# An antibody Fv against an Alcanivorax antitoxin domain

The target was an antitoxin Xre/MbcA/ParS toxin-binding domain-containing protein from Alcanivorax sp. 1008, possibly just one domain of it.

Target sequence: MYPETSLNEGLMAGANKPQPTKRIATALAADVLGSPENAKAWLNTPNAALGSKKPADLLSTQAGTNQVCSVLYAIQYGGAV

Starting Fv: VH: EVQLVESGGGLVQPGGSLRLSCAASGFTFSSVTMHWVRQAPGKGLEWVASISTSGGSTSYADSVKGRFTISADTSKNTAYLQMNSLRAEDTAVYYCARDLDNSVFFGPFDYWGQGTLVTVSS VL: DIQMTQSPSSLSASVGDRVTITCRASQSVFFALAWYQQKPGKAPKLLIYSALILDSGVPSRFSGSRSGTDFTLTISSLQPEDFATYYCQQRFSTPFTFGQGTKVEIK

Folding the sequences together gives this model.
């Protein structure tokens, strides 16, 4: 659990900071969802929070990758809403 | 059938140059990452360099930066490793390996060539 | 650079034994960990990727696990053909470092 909580270092947003890559987004998905298999299933399932698009289809652009990471962040801290 | 065939190894003096080739077949070469990994006799594996065949992005181990250049020619389905300023510690079997960039998660080196031996000796 | 510390360096075991090889990353690599088998004179062969996923055609006696930065390769019942050297590799960030290897010898 402790090593898996480095998400803030991978979710850098803002004009002066590196933004998450596809590689970071997929790594984040596996940690948030508990396994690579769960991440694969989630990435390939249309998601209402993403306008019913597959998260994997959004990873081709920086904007889409940011959206996917934001959804994963919300899932990880889901009780915080 | 996926195949990777390395060639171009041989004996070379310190300070010399060699160019290794990795001929690929059985898959779409233009959408992968190709890697070179070396293994000194009796020793472990050391990653050397990588190239994305779609974008040309490269990366290198510190031990070879400035001396080795990885490249790819998608029209020939071949990756290359140009090795300059060779040193005795570069003596190794050099493998090329494939990494599917579009694999679902953290593509491993799923296919390796047979390796080609580079010996750097006076 | 991310260091991969593999243990043990070597081991001897009998056919049928349960064998465990461990690999520790010096920092988080998430699930980006692969295991390879290499027999003398041959190229490495992929066994497990993403820490947990068995490559196609690899016998089910092989398995991988993760606890934080500690990764384990287990052979549930060692077979004579499992005599080899095993390497872990992190695939998260360059340089894509390997562990130093574990030589498994059959008694």
């Amino acid at each position: 659990m402790y090593p898996e909580t480095s998400l803030n270092e991978g979710l850098m947003a803002g004009a002066n900071k590196p933004q998450p890559t596809k590689r970071i987004a997929t790594a984040l998905a596996a940690d948030v969802l508990g396994s690579p298999e769960n991440a694969k299933a989630w990435l390939n399932t249309p998601n209402a929070a993403l306008g019913s698009k597959k998260p994997a289809d959004l990873l081709s652009t920086q904007a889409g990758t940011n959206q996917v990471c934001s959804v994963l962040y919300a899932i990880q801290y889901g009780g915080a809403v | 059938e996926v195949q990777l065939v390395e060639s171009g190894g041989g004996l070379v003096q310190p300070g010399g140059s060699l160019r290794l080739s990795c001929a690929a077949s059985g898959f779409t070469f233009s959408s992968v990452t190709m890697h070179w990994v070396r293994q000194a006799p009796g020793k472990g594996l050391e990653w050397v360099a990588s190239i994305s065949t779609s974008g040309g992005s490269t990366s290198y181990a510190d031990s070879v930066k400035g001396r080795f250049t990885i490249s790819a020619d998608t029209s020939k389905n071949t990756a290359y490793l140009q090795m300059n300023s060779l040193r005795a510690e570069d003596t190794a079997v050099y493998y090329c390996a494939r990494d599917l960039d579009n694999s679902v998660f953290f593509g491993p080196f799923d296919y390796w060539g047979q390796g080609t031996l580079v010996t750097v000796s006076s | 650079d991310i260091q991969m510390t593999q243990s043990p360096s070597s081991l001897s075991a009998s056919v049928g034994d349960r064998v465990t090889i461990t690999c520790r990353a010096s920092q988080s690599v998430f699930f980006a960990l692969a295991w390879y088998q290499q027999k003398p004179g041959k190229a490495p062969k992929l066994l497990i990727y993403s820490a947990l996923i068995l490559d196609s055609g690899v016998p089910s006696r092989f398995s991988g696990s993760r606890s934080g930065t500690d990764f384990t390769l287990t052979i549930s019942s060692l077979q004579p053909e499992d005599f080899a050297t095993y390497y872990c590799q992190q695939r998260f960030s360059t340089p894509f470092t390997f562990g130093q290897g574990t030589k498994v010898e059959i008694k």

The starting design could not be placed on the target with confidence. All structures and changes in binding were computed, and none was checked by experiment. Each candidate was built from, and compared with, the best design so far, called the reference. Residues are numbered sequentially along each chain; those marked VH or VL belong to the binder.

## 1. VH 105 and VL 92

With asparagine in place of VH Phe105 and tyrosine in place of VL Phe92, the binder was predicted to bind more loosely. Neither design had a reliable pose, so contacts could not explain the difference.

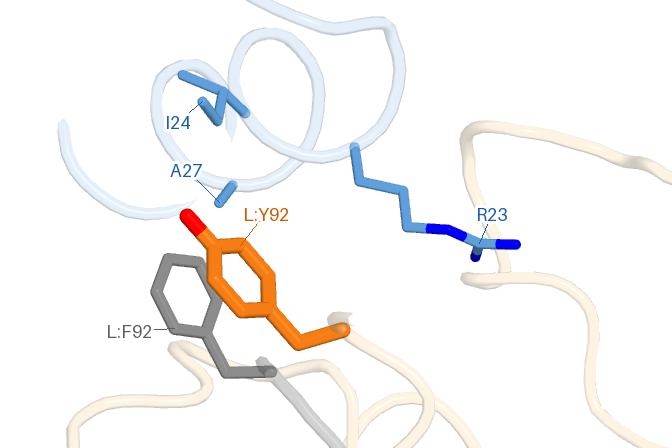
Tyrosine in place of VL Phe92 near target Arg23, Ile24 and Ala27, with the old side chain gray, the new one orange and the target blue. Here and below, any dashes link polar atoms that lie close in one sampled model; the text goes by what most predictions agree on, which may be fewer bonds.

## 2. VL 52, 91 and 92

With isoleucine in place of VL Leu52, tyrosine in place of VL Arg91 and leucine in place of VL Phe92, binding was expected to increase. A defined pose emerged. VL Ile52 rested on target Pro36 and VL Leu92 on target Ile24, both nonpolar pairings, while the backbone of VL Tyr91 hydrogen-bonded to target Arg23. Removing a positive charge near that arginine may have helped, though no mutation could be credited alone. This candidate became the reference.

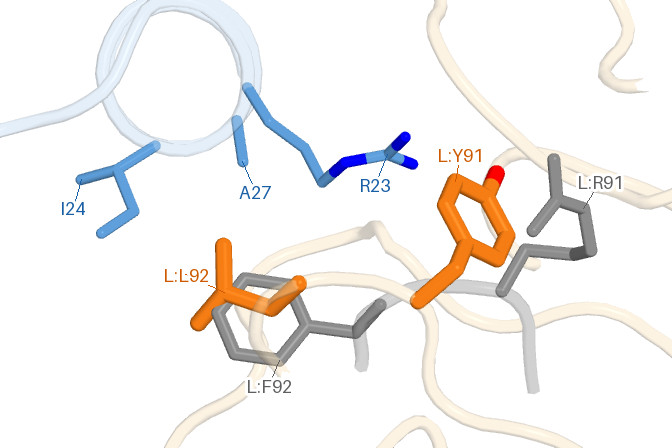
Leucine in place of VL Phe92 and tyrosine in place of VL Arg91, beside target Arg23, Ile24 and Ala27.

## 3. VH 105 and VL 91

By the model's reckoning, methionine in place of VH Phe105 and arginine in place of VL Tyr91 made a weaker binder. The pose became uncertain again. The VH ring had lain against target Pro36 and Lys40, and the VL backbone had held target Arg23. Either the lost ring or the restored charge could have been responsible.

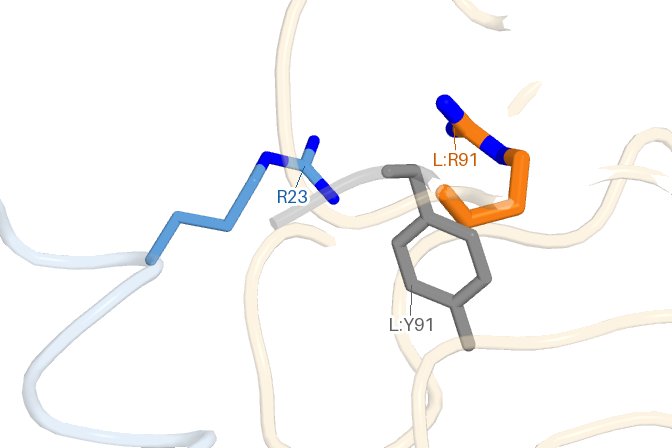
Arginine in place of VL Tyr91, with target Arg23.

## 4. VH 106 and VL 91

Given leucine in place of VH Phe106 and lysine in place of VL Tyr91, the binder was predicted to hold less tightly. The ring that had covered target Lys22 and Arg23 was gone, and no dependable pose remained. Every design with a basic residue at VL 91 had lacked one, suggesting repulsion from this positive patch, although other mutations confounded each comparison.

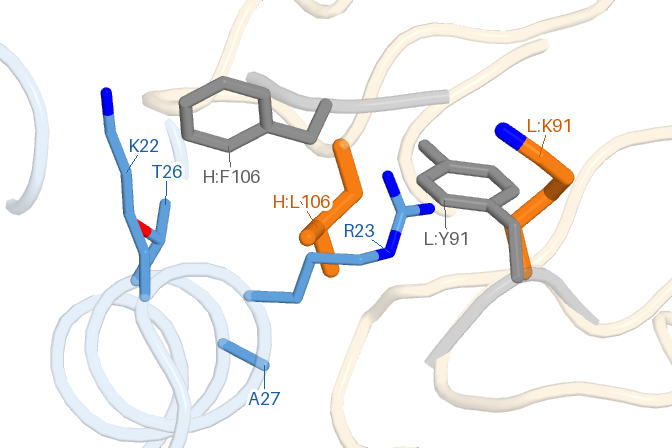
Leucine in place of VH Phe106 and lysine in place of VL Tyr91, near target Lys22, Arg23, Thr26 and Ala27.

## 5. VL 31

Once tyrosine stood in place of VL Phe31, binding was expected to rise greatly. The ring kept its contacts with target Ala30, Asp31, Gly34, Ser35 and Pro36, and a hydrogen bond to the Gly34 backbone was added. The hydroxyl probably anchored the ring at this loop without sacrificing packing.

Elsewhere, VH Asp101 gained a salt bridge to target Arg23, and VH Ser103 formed hydrogen bonds to the Arg23 backbone and to target Thr26. This candidate became the reference.

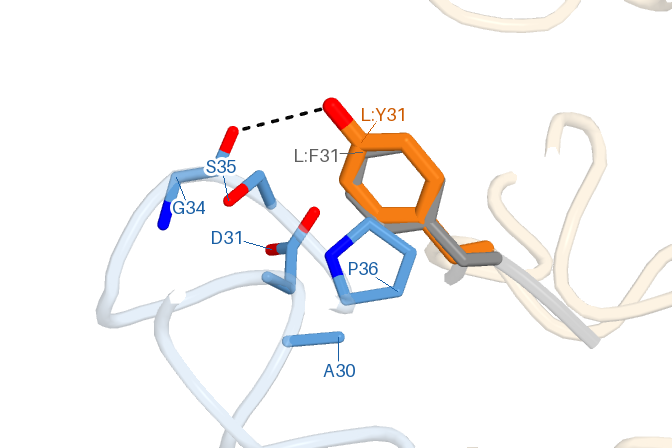
Tyrosine in place of VL Phe31, against target Ala30, Asp31, Gly34, Ser35 and Pro36.

## 6. VH 100, VH 101 and VL 96

The model judged a candidate with valine in place of VH Leu100, isoleucine in place of VH Asp101 and tyrosine in place of VL Phe96 to be a much weaker binder. VH 100 made no lasting contact in either form. VH Ile101 touched target Arg23 but could not pair with its charge. VL Tyr96 lost the former ring's contact with that arginine, although VL Tyr91 gained one, and both VH Ser103 hydrogen bonds disappeared. The missing salt bridge was one plausible cause among several.

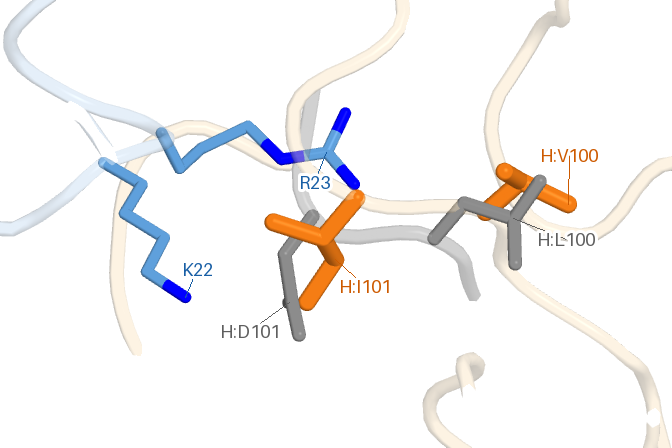
Isoleucine in place of VH Asp101 and valine in place of VH Leu100, near target Lys22 and Arg23.

## 7. VH 109

With leucine in place of VH Phe109, the binder was predicted to bind far more loosely. Neither side chain consistently touched the target, yet the pose moved. VH Ser103 lost its hydrogen bonds, while VH Phe105 met target Pro36 and VH Phe106 met target Thr26. The phenylalanine at VH 109 may have supported CDR-H3 from within the antibody.

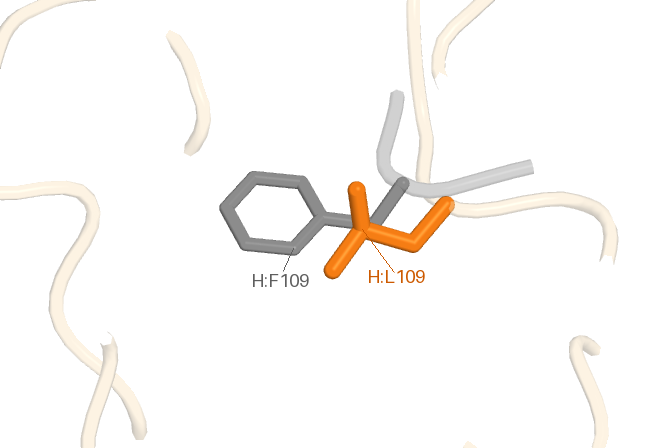
Leucine in place of VH Phe109, with no target residue close enough to be drawn.

## 8. VH 99 and VL 30

With glutamate in place of VH Asp99 and alanine in place of VL Phe30, binding was expected to decrease. The longer acid still paired with target Arg23. Alanine, however, reached only target Ala27, where the ring had also covered Leu28 and Asp31. The binder shifted, losing the VH Asp101 salt bridge and the VH Ser103 hydrogen bonds, while the VL Ser28 backbone found target Ser6.

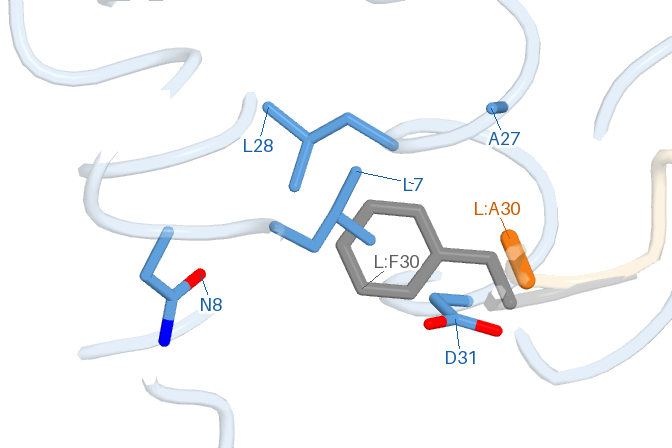
Alanine in place of VL Phe30, near target Leu7, Asn8, Ala27, Leu28 and Asp31.

## 9. VH 99

Glutamate in place of VH Asp99, alone, made a much weaker binder in the model. Its salt bridge to target Arg23 survived, but the pose shifted and the bonds from VH Asp101 and Ser103 were lost. VH Phe105 and Phe106 gained packing contacts, apparently without compensating. In this version of the loop, an extra methylene may have displaced the neighbors. The larger loss here also meant that the previous result could not simply be blamed on VL Ala30.

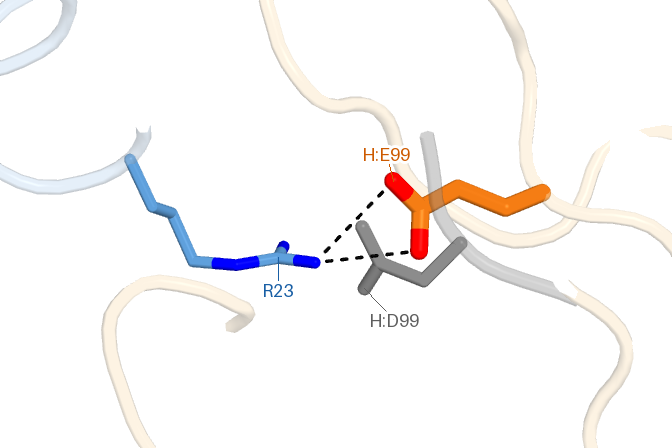
Glutamate in place of VH Asp99, with target Arg23.

## 10. VH 102 and VL 31

After aspartate was put in place of VH Asn102 and phenylalanine in place of VL Tyr31, predicted binding loosened sharply. The asparagine had rested on target Thr26, whereas the aspartate only grazed target Lys40. VL Phe31 lost the hydrogen bond to target Gly34, and the bonds from VH Asp101 and Ser103 vanished too. This agreed with the hydroxyl's value in candidate 5, though the aspartate may have contributed.

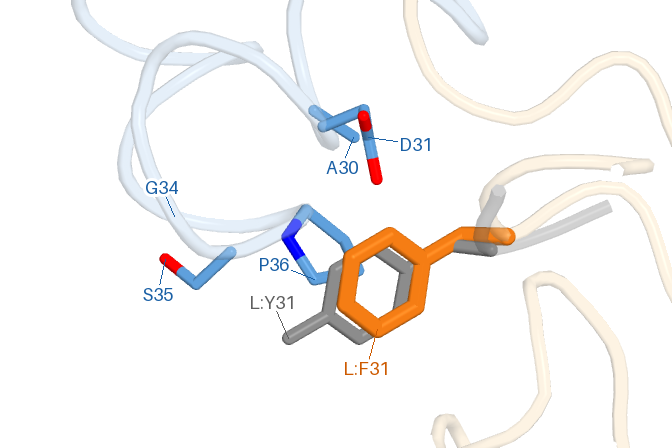
Phenylalanine in place of VL Tyr31, beside target Ala30, Asp31, Gly34, Ser35 and Pro36.

## 11. VH 105 and VL 96

With leucine in place of VH Phe105 and tryptophan in place of VL Phe96, binding was expected to fall steeply. The VH ring had spanned target Lys40, Leu43 and Asn44; leucine lay against Pro36 and Lys40 instead. Tryptophan preserved the contact with target Arg23. The bonds from VH Asp101 and Ser103 again broke, suggesting that this arrangement of CDR-H3 was easily disturbed.

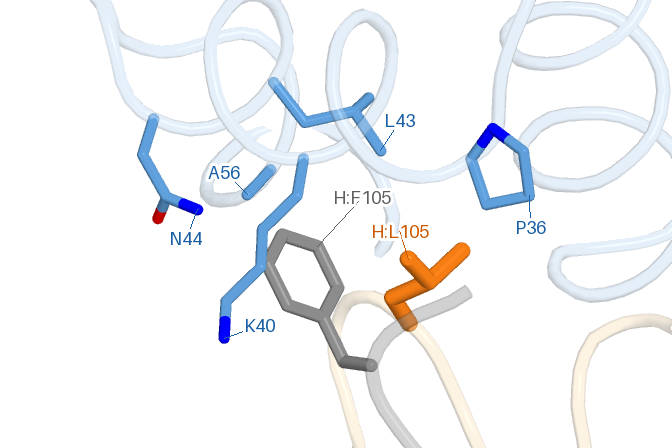
Leucine in place of VH Phe105, near target Pro36, Lys40, Leu43, Asn44 and Ala56.

## 12. VH 99 and 107

By the model's estimate, glutamate in place of VH Asp99 and valine in place of VH Gly107 gave a stronger binder. VH Glu99 kept the salt bridge to target Arg23, while VH Asp101 switched from Arg23 to Lys22, giving each basic residue its own acid. VH Val104 gained contact with target Leu43 and VH Phe106 with Lys22, although the VH Ser103 hydrogen bonds were lost.

Since glutamate alone had fared badly, valine made the difference in this pairing. Like the glycine, it had no persistent target contact, so it probably acted by restricting the loop's shape. Both mutations entered the reference.

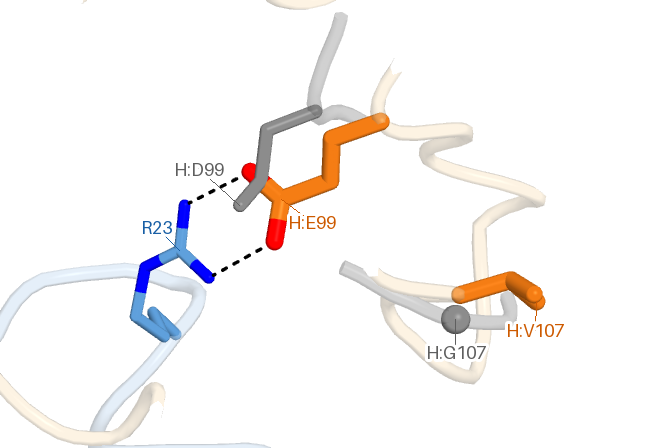
Glutamate in place of VH Asp99 and valine in place of VH Gly107, with target Arg23.

## 13. VH 104

With leucine in place of VH Val104, the binder was predicted to grip less tightly. Valine had touched target Lys40 and Leu43, while leucine touched Leu43 and Asn44. The shorter side chain apparently fitted this stretch of helix better.

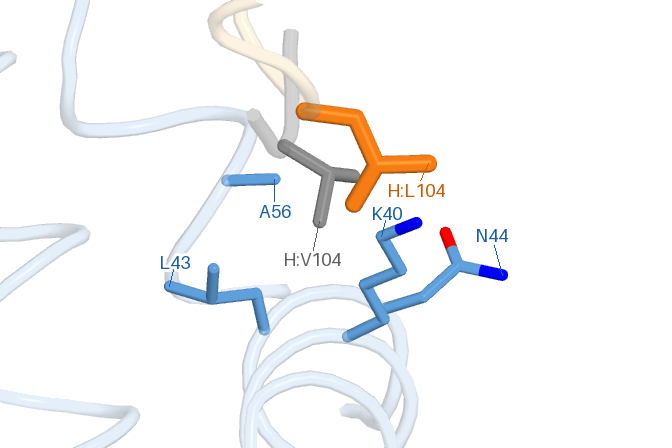
Leucine in place of VH Val104, near target Lys40, Leu43, Asn44 and Ala56.

## 14. VH 105 and VL 96

When leucine in place of VH Phe105 and tryptophan in place of VL Phe96 were tried on the current reference, binding was expected to stay about level. Leucine kept the contact with target Pro36 but gave up Lys40, and tryptophan still lay against target Arg23. The bonds broken in candidate 11 were already absent, which may explain the tolerance. The reference was unchanged.

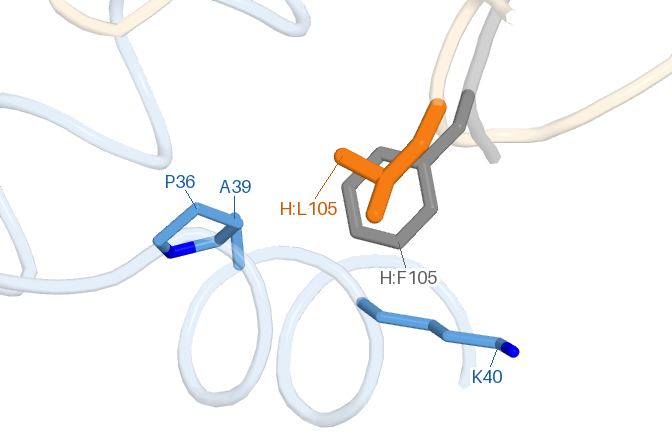
Leucine in place of VH Phe105, beside target Pro36, Ala39 and Lys40.

## 15. VH 106

Tryptophan in place of VH Phe106 was computed to make a far weaker binder. Phenylalanine had contacted both target Lys22 and Arg23, but tryptophan retained only Arg23, and the salt bridge from VH Asp101 to Lys22 disappeared. The larger ring may have disrupted the fit around the lysine.

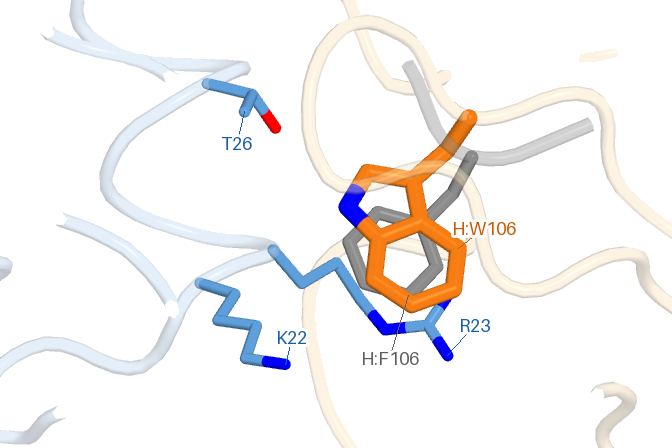
Tryptophan in place of VH Phe106, near target Lys22, Arg23 and Thr26.

## The final design

Candidate 12 was the best overall, with a confidently modelled interface and far stronger predicted binding than the start. It carried the mutations to VH Glu99 and Val107 and to VL Tyr31, Ile52, Tyr91 and Leu92.

Final Fv: VH: EVQLVESGGGLVQPGGSLRLSCAASGFTFSSVTMHWVRQAPGKGLEWVASISTSGGSTSYADSVKGRFTISADTSKNTAYLQMNSLRAEDTAVYYCARELDNSVFFVPFDYWGQGTLVTVSS VL: DIQMTQSPSSLSASVGDRVTITCRASQSVFYALAWYQQKPGKAPKLLIYSAIILDSGVPSRFSGSRSGTDFTLTISSLQPEDFATYYCQQYLSTPFTFGQGTKVEIK

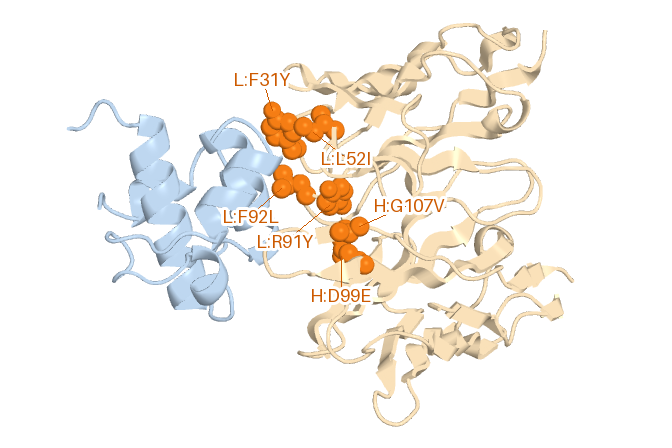
The final complex, with the target pale blue, the binder pale orange and side chains that differ from the start as orange spheres.

## What the predictions favored

At target Lys22 and Arg23, the predictions favored acids supported by aromatic rings: VH Asp101 for the lysine, VH Glu99 for the arginine, VH Phe106 across both and VL Phe96 against the arginine. Glutamate at VH 99 was favorable only alongside VH Val107.

The clearest single gain came from tyrosine at VL 31, bonded to the backbone of target Gly34. Nearby, VL Arg66 paired with target Asp31. Nonpolar contacts filled out the interface: VL Phe30 on target Leu11, Ala27 and Leu28, VL Leu92 on target Ile24, VL Ile52 and Ile53 with VH Phe105 on target Pro36, and a compact VH Val104 on target Lys40 and Leu43.

The predictions argued against enlarging VH 104 or 106, against leucine for the apparently structural VH Phe109 and, less cleanly, against a positive charge at VL 91 or loss of the acid at VH 101. CDR-H3 was best judged as a whole, since the same mutations fared differently as its shape and contacts changed.